The target is a glutathione S-transferase from the flowering plants (Mesangiospermae).

Target sequence: MGEVKLIGTHQSFPCARIEWGLKIKGVEYEYLKEDLSNKSDLLIESNPVHKKVPVLIHKGKPIAESLVILEYIDEIWKDNNAHSLLPQDPYERALARFWAKFIDEKCVTSVWGACVAQEGEEKEKAVEGAIETLSHLEKQIKGKKFFGGEKIGYLDIVAGWLSYWLSVLEELGEIELVNAERFPCLHEWGKNFINTSPIKDCIPPREDVLAYFSFGINYVRSMAPNKA

Starting binder sequence: GKFRFFGKGGNEELNEQIDSVMPEIAKAFQKHFNDVDSFELFFQILSALKHNNPDQLEDVAEQAIDHYSGISEELVELLRRLVELLREAR

The predicted pose of the binder on its target:
Amino acid sequence: MGEVKLIGTHQSFPCARIEWGLKIKGVEYEYLKEDLSNKSDLLIESNPVHKKVPVLIHKGKPIAESLVILEYIDEIWKDNNAHSLLPQDPYERALARFWAKFIDEKCVTSVWGACVAQEGEEKEKAVEGAIETLSHLEKQIKGKKFFGGEKIGYLDIVAGWLSYWLSVLEELGEIELVNAERFPCLHEWGKNFINTSPIKDCIPPREDVLAYFSFGINYVRSMAPNKA
Amino acid sequence: GKFRFFGKGGNEELNEQIDSVMPEIAKAFQKHFNDVDSFELFFQILSALKHNNPDQLEDVAEQAIDHYSGISEELVELLRRLVELLREAR
Repeated sequence: MGEVKLIGTHQSFPCARIEWGLKIKGVEYEYLKEDLSNKSDLLIESNPVHKKVPVLIHKGKPIAESLVILEYIDEIWKDNNAHSLLPQDPYERALARFWAKFIDEKCVTSVWGACVAQEGEEKEKAVEGAIETLSHLEKQIKGKKFFGGEKIGYLDIVAGWLSYWLSVLEELGEIELVNAERFPCLHEWGKNFINTSPIKDCIPPREDVLAYFSFGINYVRSMAPNKA
Repeated sequence: GKFRFFGKGGNEELNEQIDSVMPEIAKAFQKHFNDVDSFELFFQILSALKHNNPDQLEDVAEQAIDHYSGISEELVELLRRLVELLREAR
């Protein structure tokens, strides 16, 4: 195999998706840690359009966007002993992509909104909205070990932030969205996912993720106009 | 506002102008917050504010302008105002 490099930051869940994908495939890689406050020339040259992490460099060729990279990993590193991340059936592949888009758009935005909402009616409505949004994932995981079935698949990796980063956002936002009473299947899925090798081997310390989000959440929550 | 990008007692008017525009930018981001990319861009802006880092703030603001062109002219206009203020200080 050619040389594989990953430009990323450990606190970023899109970057975690790529580490998870590479490790599931048994691919060796070099992690190039990026300081987003002082982006390297390599990052800017490798992703000049968006200048963001993650970027995968394979045989000197850069690929950006976490979901694009994850599909590339799935296509390039096939062997008799590795499982496919995406389903083989075209319809099931389309559904996996539909739910991945739902997670990246609706789940991220509704969880963030609930996290930063002002106490009172605004927060209650935002939390209700996030719960409604997440209820769709509860339906999708019901009766399954993973979204991918018996093994971790593409959608599990995309959803993976819900198993760890979500709890940090819940703590900082003083909310509770996923628990055993409300979403028993999603809750159990999250515990199973985060405790499965190789997933658990590349999870950043919780303190680092808390520090990463703490200023921004407090800033946004402090900005609400007080019209009383 | 507590942001002091030009802290040696110089250019207080510019710090005040940045302080006045940043809440509008944050509000417009929340209004147009629609995916993981929006989340990352917004968080990098907040990181630049936390560290009082005007070079980082300008860089991320320009990236956000590129991202939101054709999506939110309101946010793009606010971000361009921010970039202008940051460049005046340099």

All structures here are computed models, so every effect on binding is a prediction rather than a measurement.

The first trial pairs I45L and L49Y in the binder's second helix. Ile45 has no steady contact with the target, while Leu49 rests against its Phe215 and Tyr219. For this variant, binding probably improves, and it becomes the working design. Leu45 stays clear of the target and Tyr49 keeps the same partners. An aromatic ring may suit those aromatic neighbours better than leucine does, though neither swap is tested alone.

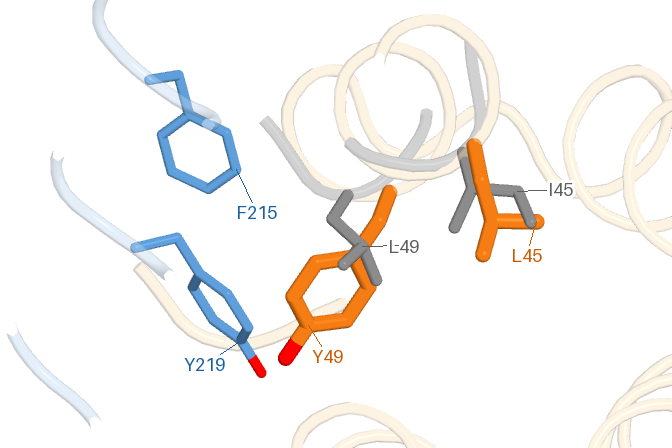
L49Y and I45L with the target's Phe215 and Tyr219, showing old side chains in gray, new ones in orange and target residues in blue. Dashes in these pictures mark polar contacts in a single prediction; the description keeps to bonds found in a majority of the models.

Next comes L46M in the same helix, where leucine lies against the target's Phe215, Gly216 and Tyr219. With this swap, the binder is predicted to bind much more tightly, and Met46 is carried forward. Methionine touches the same residues, while the binder's Phe42 now reaches Gly216 and its Asn34 gains a backbone hydrogen bond to the target's Thr109. A flexible, unbranched side chain plausibly fits better over the glycine, letting the helix settle.

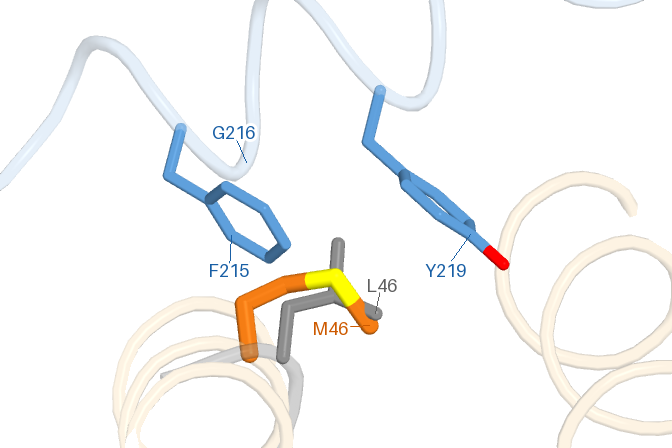
L46M with the target's Phe215, Gly216 and Tyr219.

N53R alters a binder loop residue that hydrogen-bonds to the backbone of the target's Ser37. The result is probably a wash, and the working design stays. Arginine preserves that bond, adds another to Ser37 and packs against it. Such polar contacts may do little more than replace those made with water.

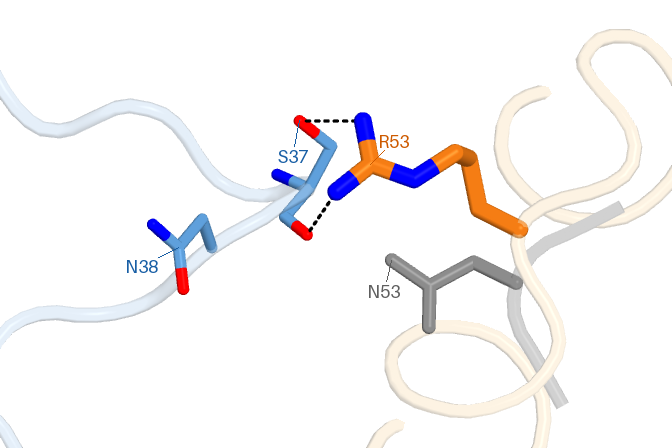
N53R with the target's Ser37 and Asn38.

The following trial combines E24V in the first helix with F42N in the second. Glu24 makes no lasting target contact, whereas Phe42 packs against the target's Trp112, Gly216 and Val220. The variant shows a large loss of predicted affinity and is discarded. It has no reliably modelled pose, so its contacts are unknown. Placing a small polar amide on that hydrophobic surface is the likelier cause, but E24V may contribute.

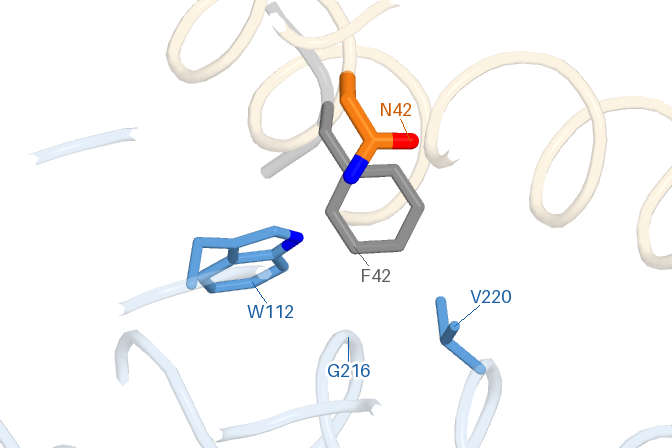
F42N with the target's Trp112, Gly216 and Val220.

F43I is then tried with Q63T. Phe43, in the second helix, lies among the target's Trp112, Tyr212, Phe213, Gly216 and Ile217. Gln63, in the third, only grazes its Lys39, His50, Lys51 and Lys52. The pair yields a binder expected to grip about as firmly as the working design, which is retained. Ile43 holds on to Trp112, Tyr212 and Phe213, and Thr63 just brushes His50. Covering these aromatic residues with a hydrophobic side chain may be sufficient.

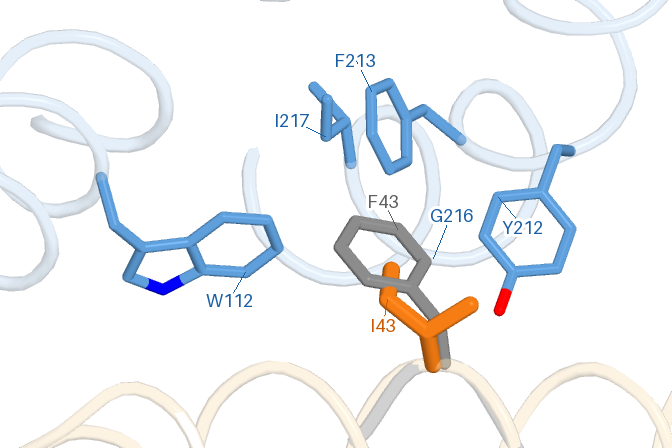
F43I with the target's Trp112, Tyr212, Phe213, Gly216 and Ile217.

F43S and Q63N replace the same well-packed phenylalanine and peripheral glutamine. For this variant, binding probably deteriorates, and neither swap is kept. Ser43 reaches only the target's Tyr212, while Asn63 rests on its Lys51. Set beside the isoleucine variant, this suggests that position 43 needs nonpolar bulk, although the differing swaps at 63 cloud the comparison.

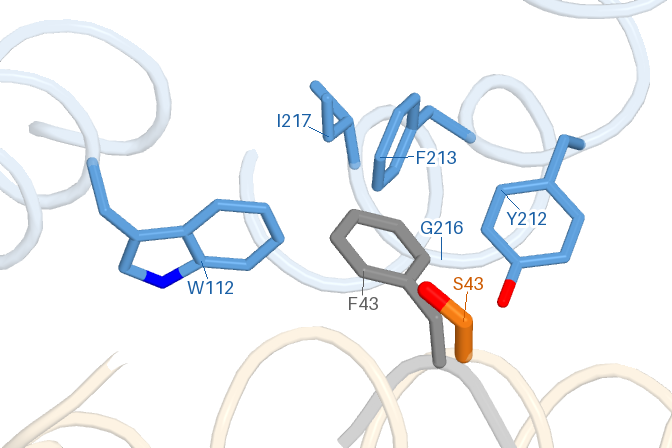
F43S with the target's Trp112, Tyr212, Phe213, Gly216 and Ile217.

The next swaps are Q30M in the first helix and D35Q in the loop that follows. Gln30 packs against the target's Val220, and Asp35 against its Glu105. With both swaps, the binder appears in the model to bind far less tightly, so they are dropped. Met30 adds contact with the target's Val116, but Gln35 leaves Glu105 and merely skims Asp104. The binder's Phe33 and Asn34 also lose their hold on the target's Thr109. A disturbed loop could outweigh the added packing, though either swap might be responsible.

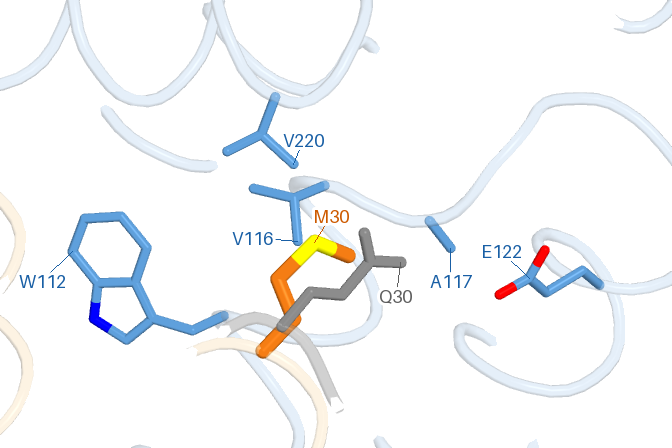
Q30M with the target's Trp112, Val116, Ala117, Glu122 and Val220.

A26V enlarges a first-helix residue that touches the target's Tyr219 and Met223. It brings a probable improvement and joins the working design. Valine keeps those partners and also reaches the target's Val220, presumably filling hydrophobic space that alanine leaves open. Elsewhere, the binder's Asp35 gains a backbone hydrogen bond to the target's Thr109, while its Gln44 and Asn53 lose hydrogen bonds.

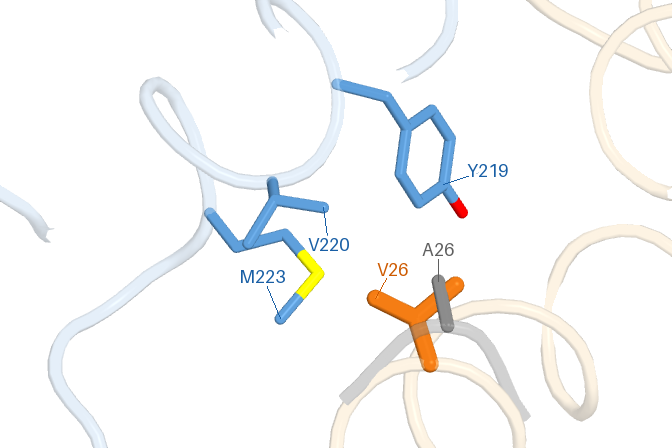
A26V with the target's Tyr219, Val220 and Met223.

V36N falls at the start of the second helix, where valine packs against the target's Phe13 and Asp104 and forms a backbone-to-backbone hydrogen bond with the latter. Predicted affinity declines, and valine stays. Asparagine retains all these contacts, so they alone do not explain the result. Shielding a polar amide from water beside Phe13 may be costly, and the binder's nearby Phe33 and Phe39 lose contact with the target's Val108 and Trp112, respectively.

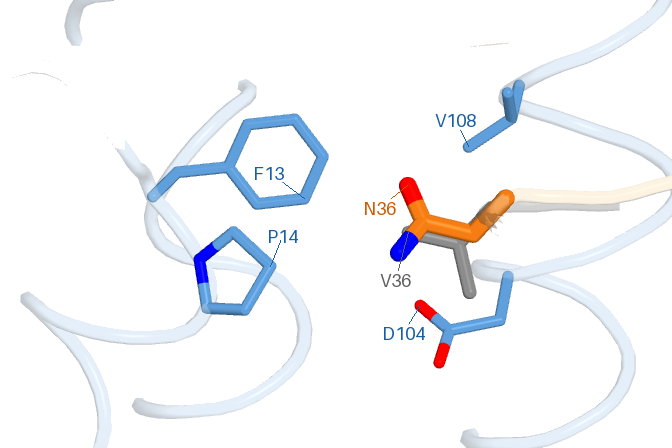
V36N with the target's Phe13, Pro14, Asp104 and Val108.

S47A removes the hydroxyl from a second-helix residue that scarcely meets the target's Tyr212. It yields a binder predicted to grip just as firmly, and the working design is unchanged. Alanine makes the same glancing contact, suggesting that the hydroxyl contributes little.

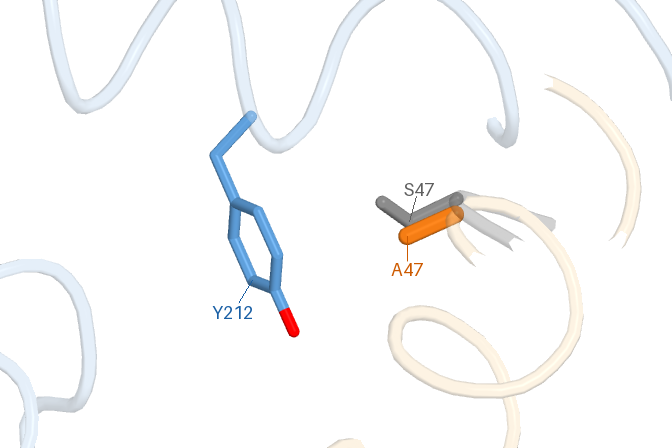
S47A with the target's Tyr212.

N53R returns, now on the design containing Val26, in which Asn53 only brushes the target's Ser37. For this variant, binding probably persists unchanged, and the swap is not adopted. Arginine hydrogen-bonds to Ser37, and the binder's Gln63 bonds to the target's Lys39, but its Asp35 loses the backbone bond to Thr109. Added polar contacts here again seem to offer no net benefit.

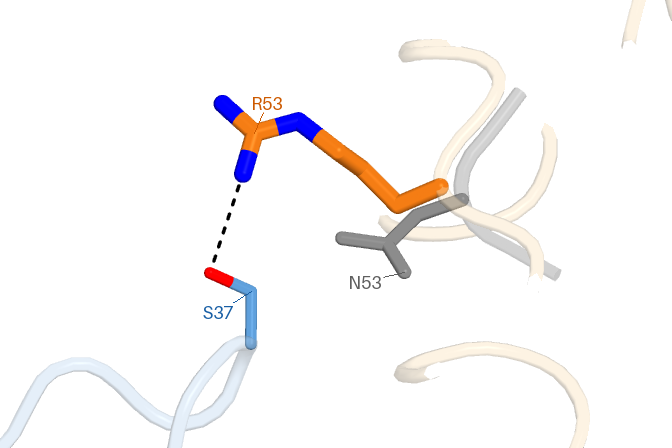
N53R with the target's Ser37.

Another trial joins F39N with Q63E. The binder's Phe39, in the second helix, nestles among the target's Phe13, Val108, Trp112, Leu169 and Phe213, while Gln63 lightly touches the target's lysine-rich loops. With these swaps, the binder is expected to bind far less tightly, and both are set aside. Asn39 barely reaches Val108 and Trp112, and the binder's Phe33 loses packing too. Glu63 forms a salt bridge with the target's Lys39, which probably cannot compensate for a vacated hydrophobic pocket, though the two effects are not separated.

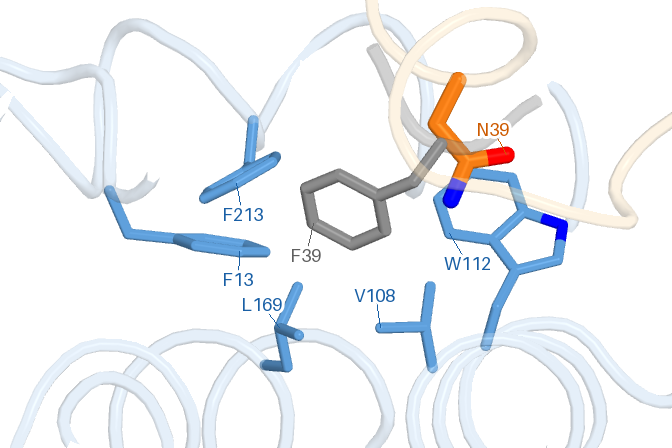
F39N with the target's Phe13, Val108, Trp112, Leu169 and Phe213.

N53A shortens the loop asparagine that grazes the target's Ser37. The computed effect is essentially neutral, and asparagine remains. Alanine makes no steady target contact. Since arginine and alanine both perform like asparagine, this position seems to contribute little.

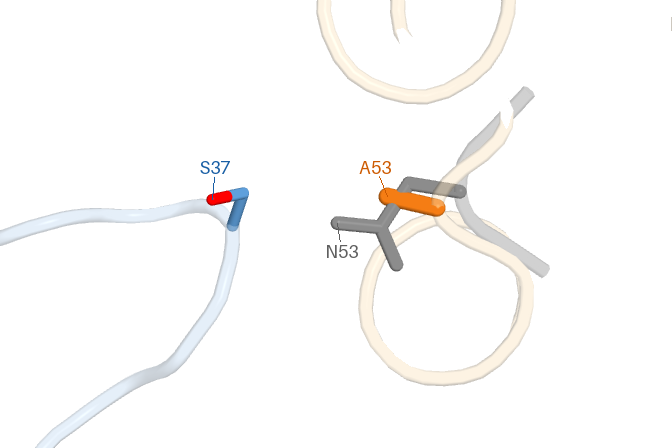
N53A with the target's Ser37.

D35N and D59L each remove a negative charge from the binder. Asp35 packs against the target's Glu105 and makes a backbone hydrogen bond to Thr109, while Asp59, in the third helix, forms a salt bridge with the target's Lys39. Predicted affinity is about level, so the working design stands. Asn35 stays against Glu105 without the bond to Thr109, and Leu59 packs on the target's Lys51. The salt bridge may be dispensable, or offset by new hydrogen bonds from the binder's Gln44 and Asn53. Asparagine's similarity in shape to aspartate might explain why it keeps the Glu105 contact that glutamine loses.

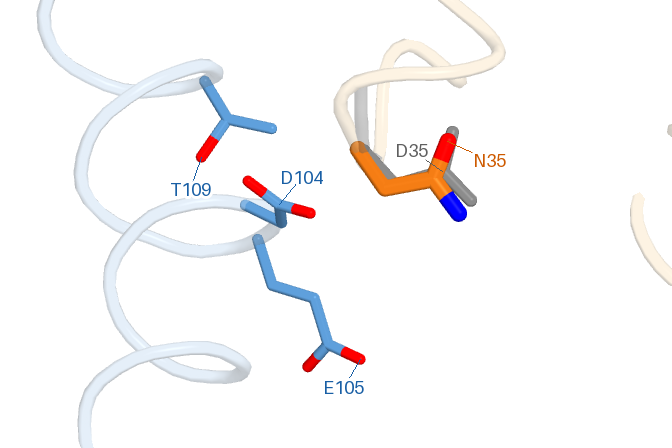
D35N with the target's Asp104, Glu105 and Thr109.

Q56H changes a third-helix residue lying against the target's Leu36 and Ser37. It yields a binder modelled to grip as firmly as the working design, and it is not taken up. Histidine keeps that packing and adds a hydrogen bond to the backbone of Leu36, which may be worth little on a loop probably open to water.

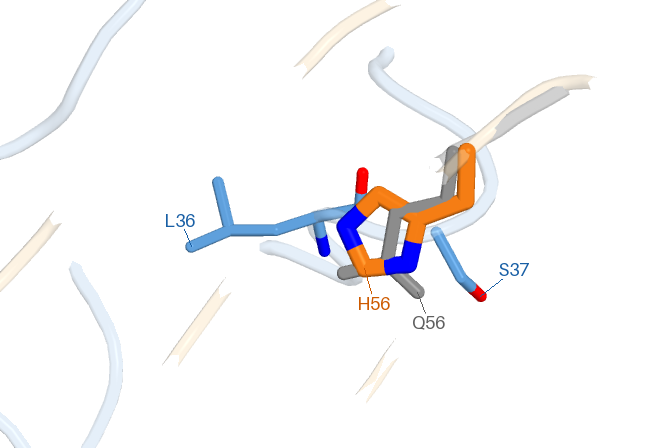
Q56H with the target's Leu36 and Ser37.

The best design overall carries A26V, I45L, L46M and L49Y. Its interface is modelled with confidence, and it is predicted to bind far better than the starting binder.

Final binder sequence: GKFRFFGKGGNEELNEQIDSVMPEIVKAFQKHFNDVDSFELFFQLMSAYKHNNPDQLEDVAEQAIDHYSGISEELVELLRRLVELLREAR

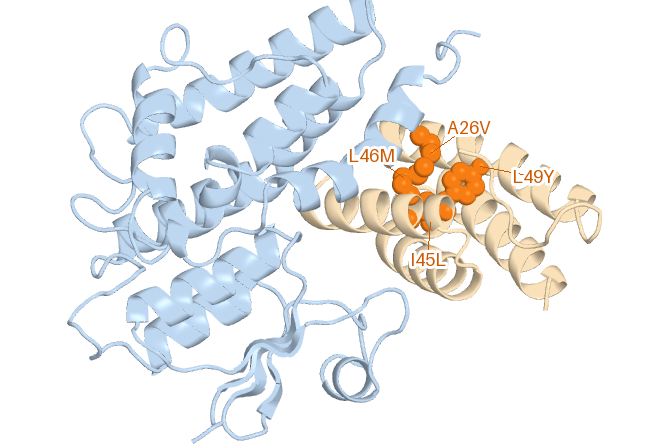
The whole final complex, with the target in pale blue, the binder in pale orange and side chains that differ from the start as orange spheres.

The predictions favor a binder that closely covers the target's hydrophobic surface around Trp112 and from Tyr212 to Met223. Along this surface they prefer a flexible methionine at binder position 46 and valine over alanine at 26. Tyrosine suits position 49, although its benefit is seen only together with I45L. Positions 39, 42 and 43 appear to need large nonpolar side chains, with phenylalanine fitting all three and isoleucine apparently tolerated at 43. Small polar replacements there accompany weaker predicted binding, always in paired swaps. At position 36, beside the target's Phe13, valine is preferred to asparagine.

The models also favor keeping the binder's loop from Phe33 to Asp35 seated against the target's Glu105 and Thr109, and avoiding the combination of Met30 with Gln35. Positions 47, 53 and 56 tolerate the alternatives tried, and extra hydrogen bonds to the target's Leu36 and Ser37 bring no predicted gain. Hydrophobic fit should therefore not be traded for polar contacts at the edge of the interface.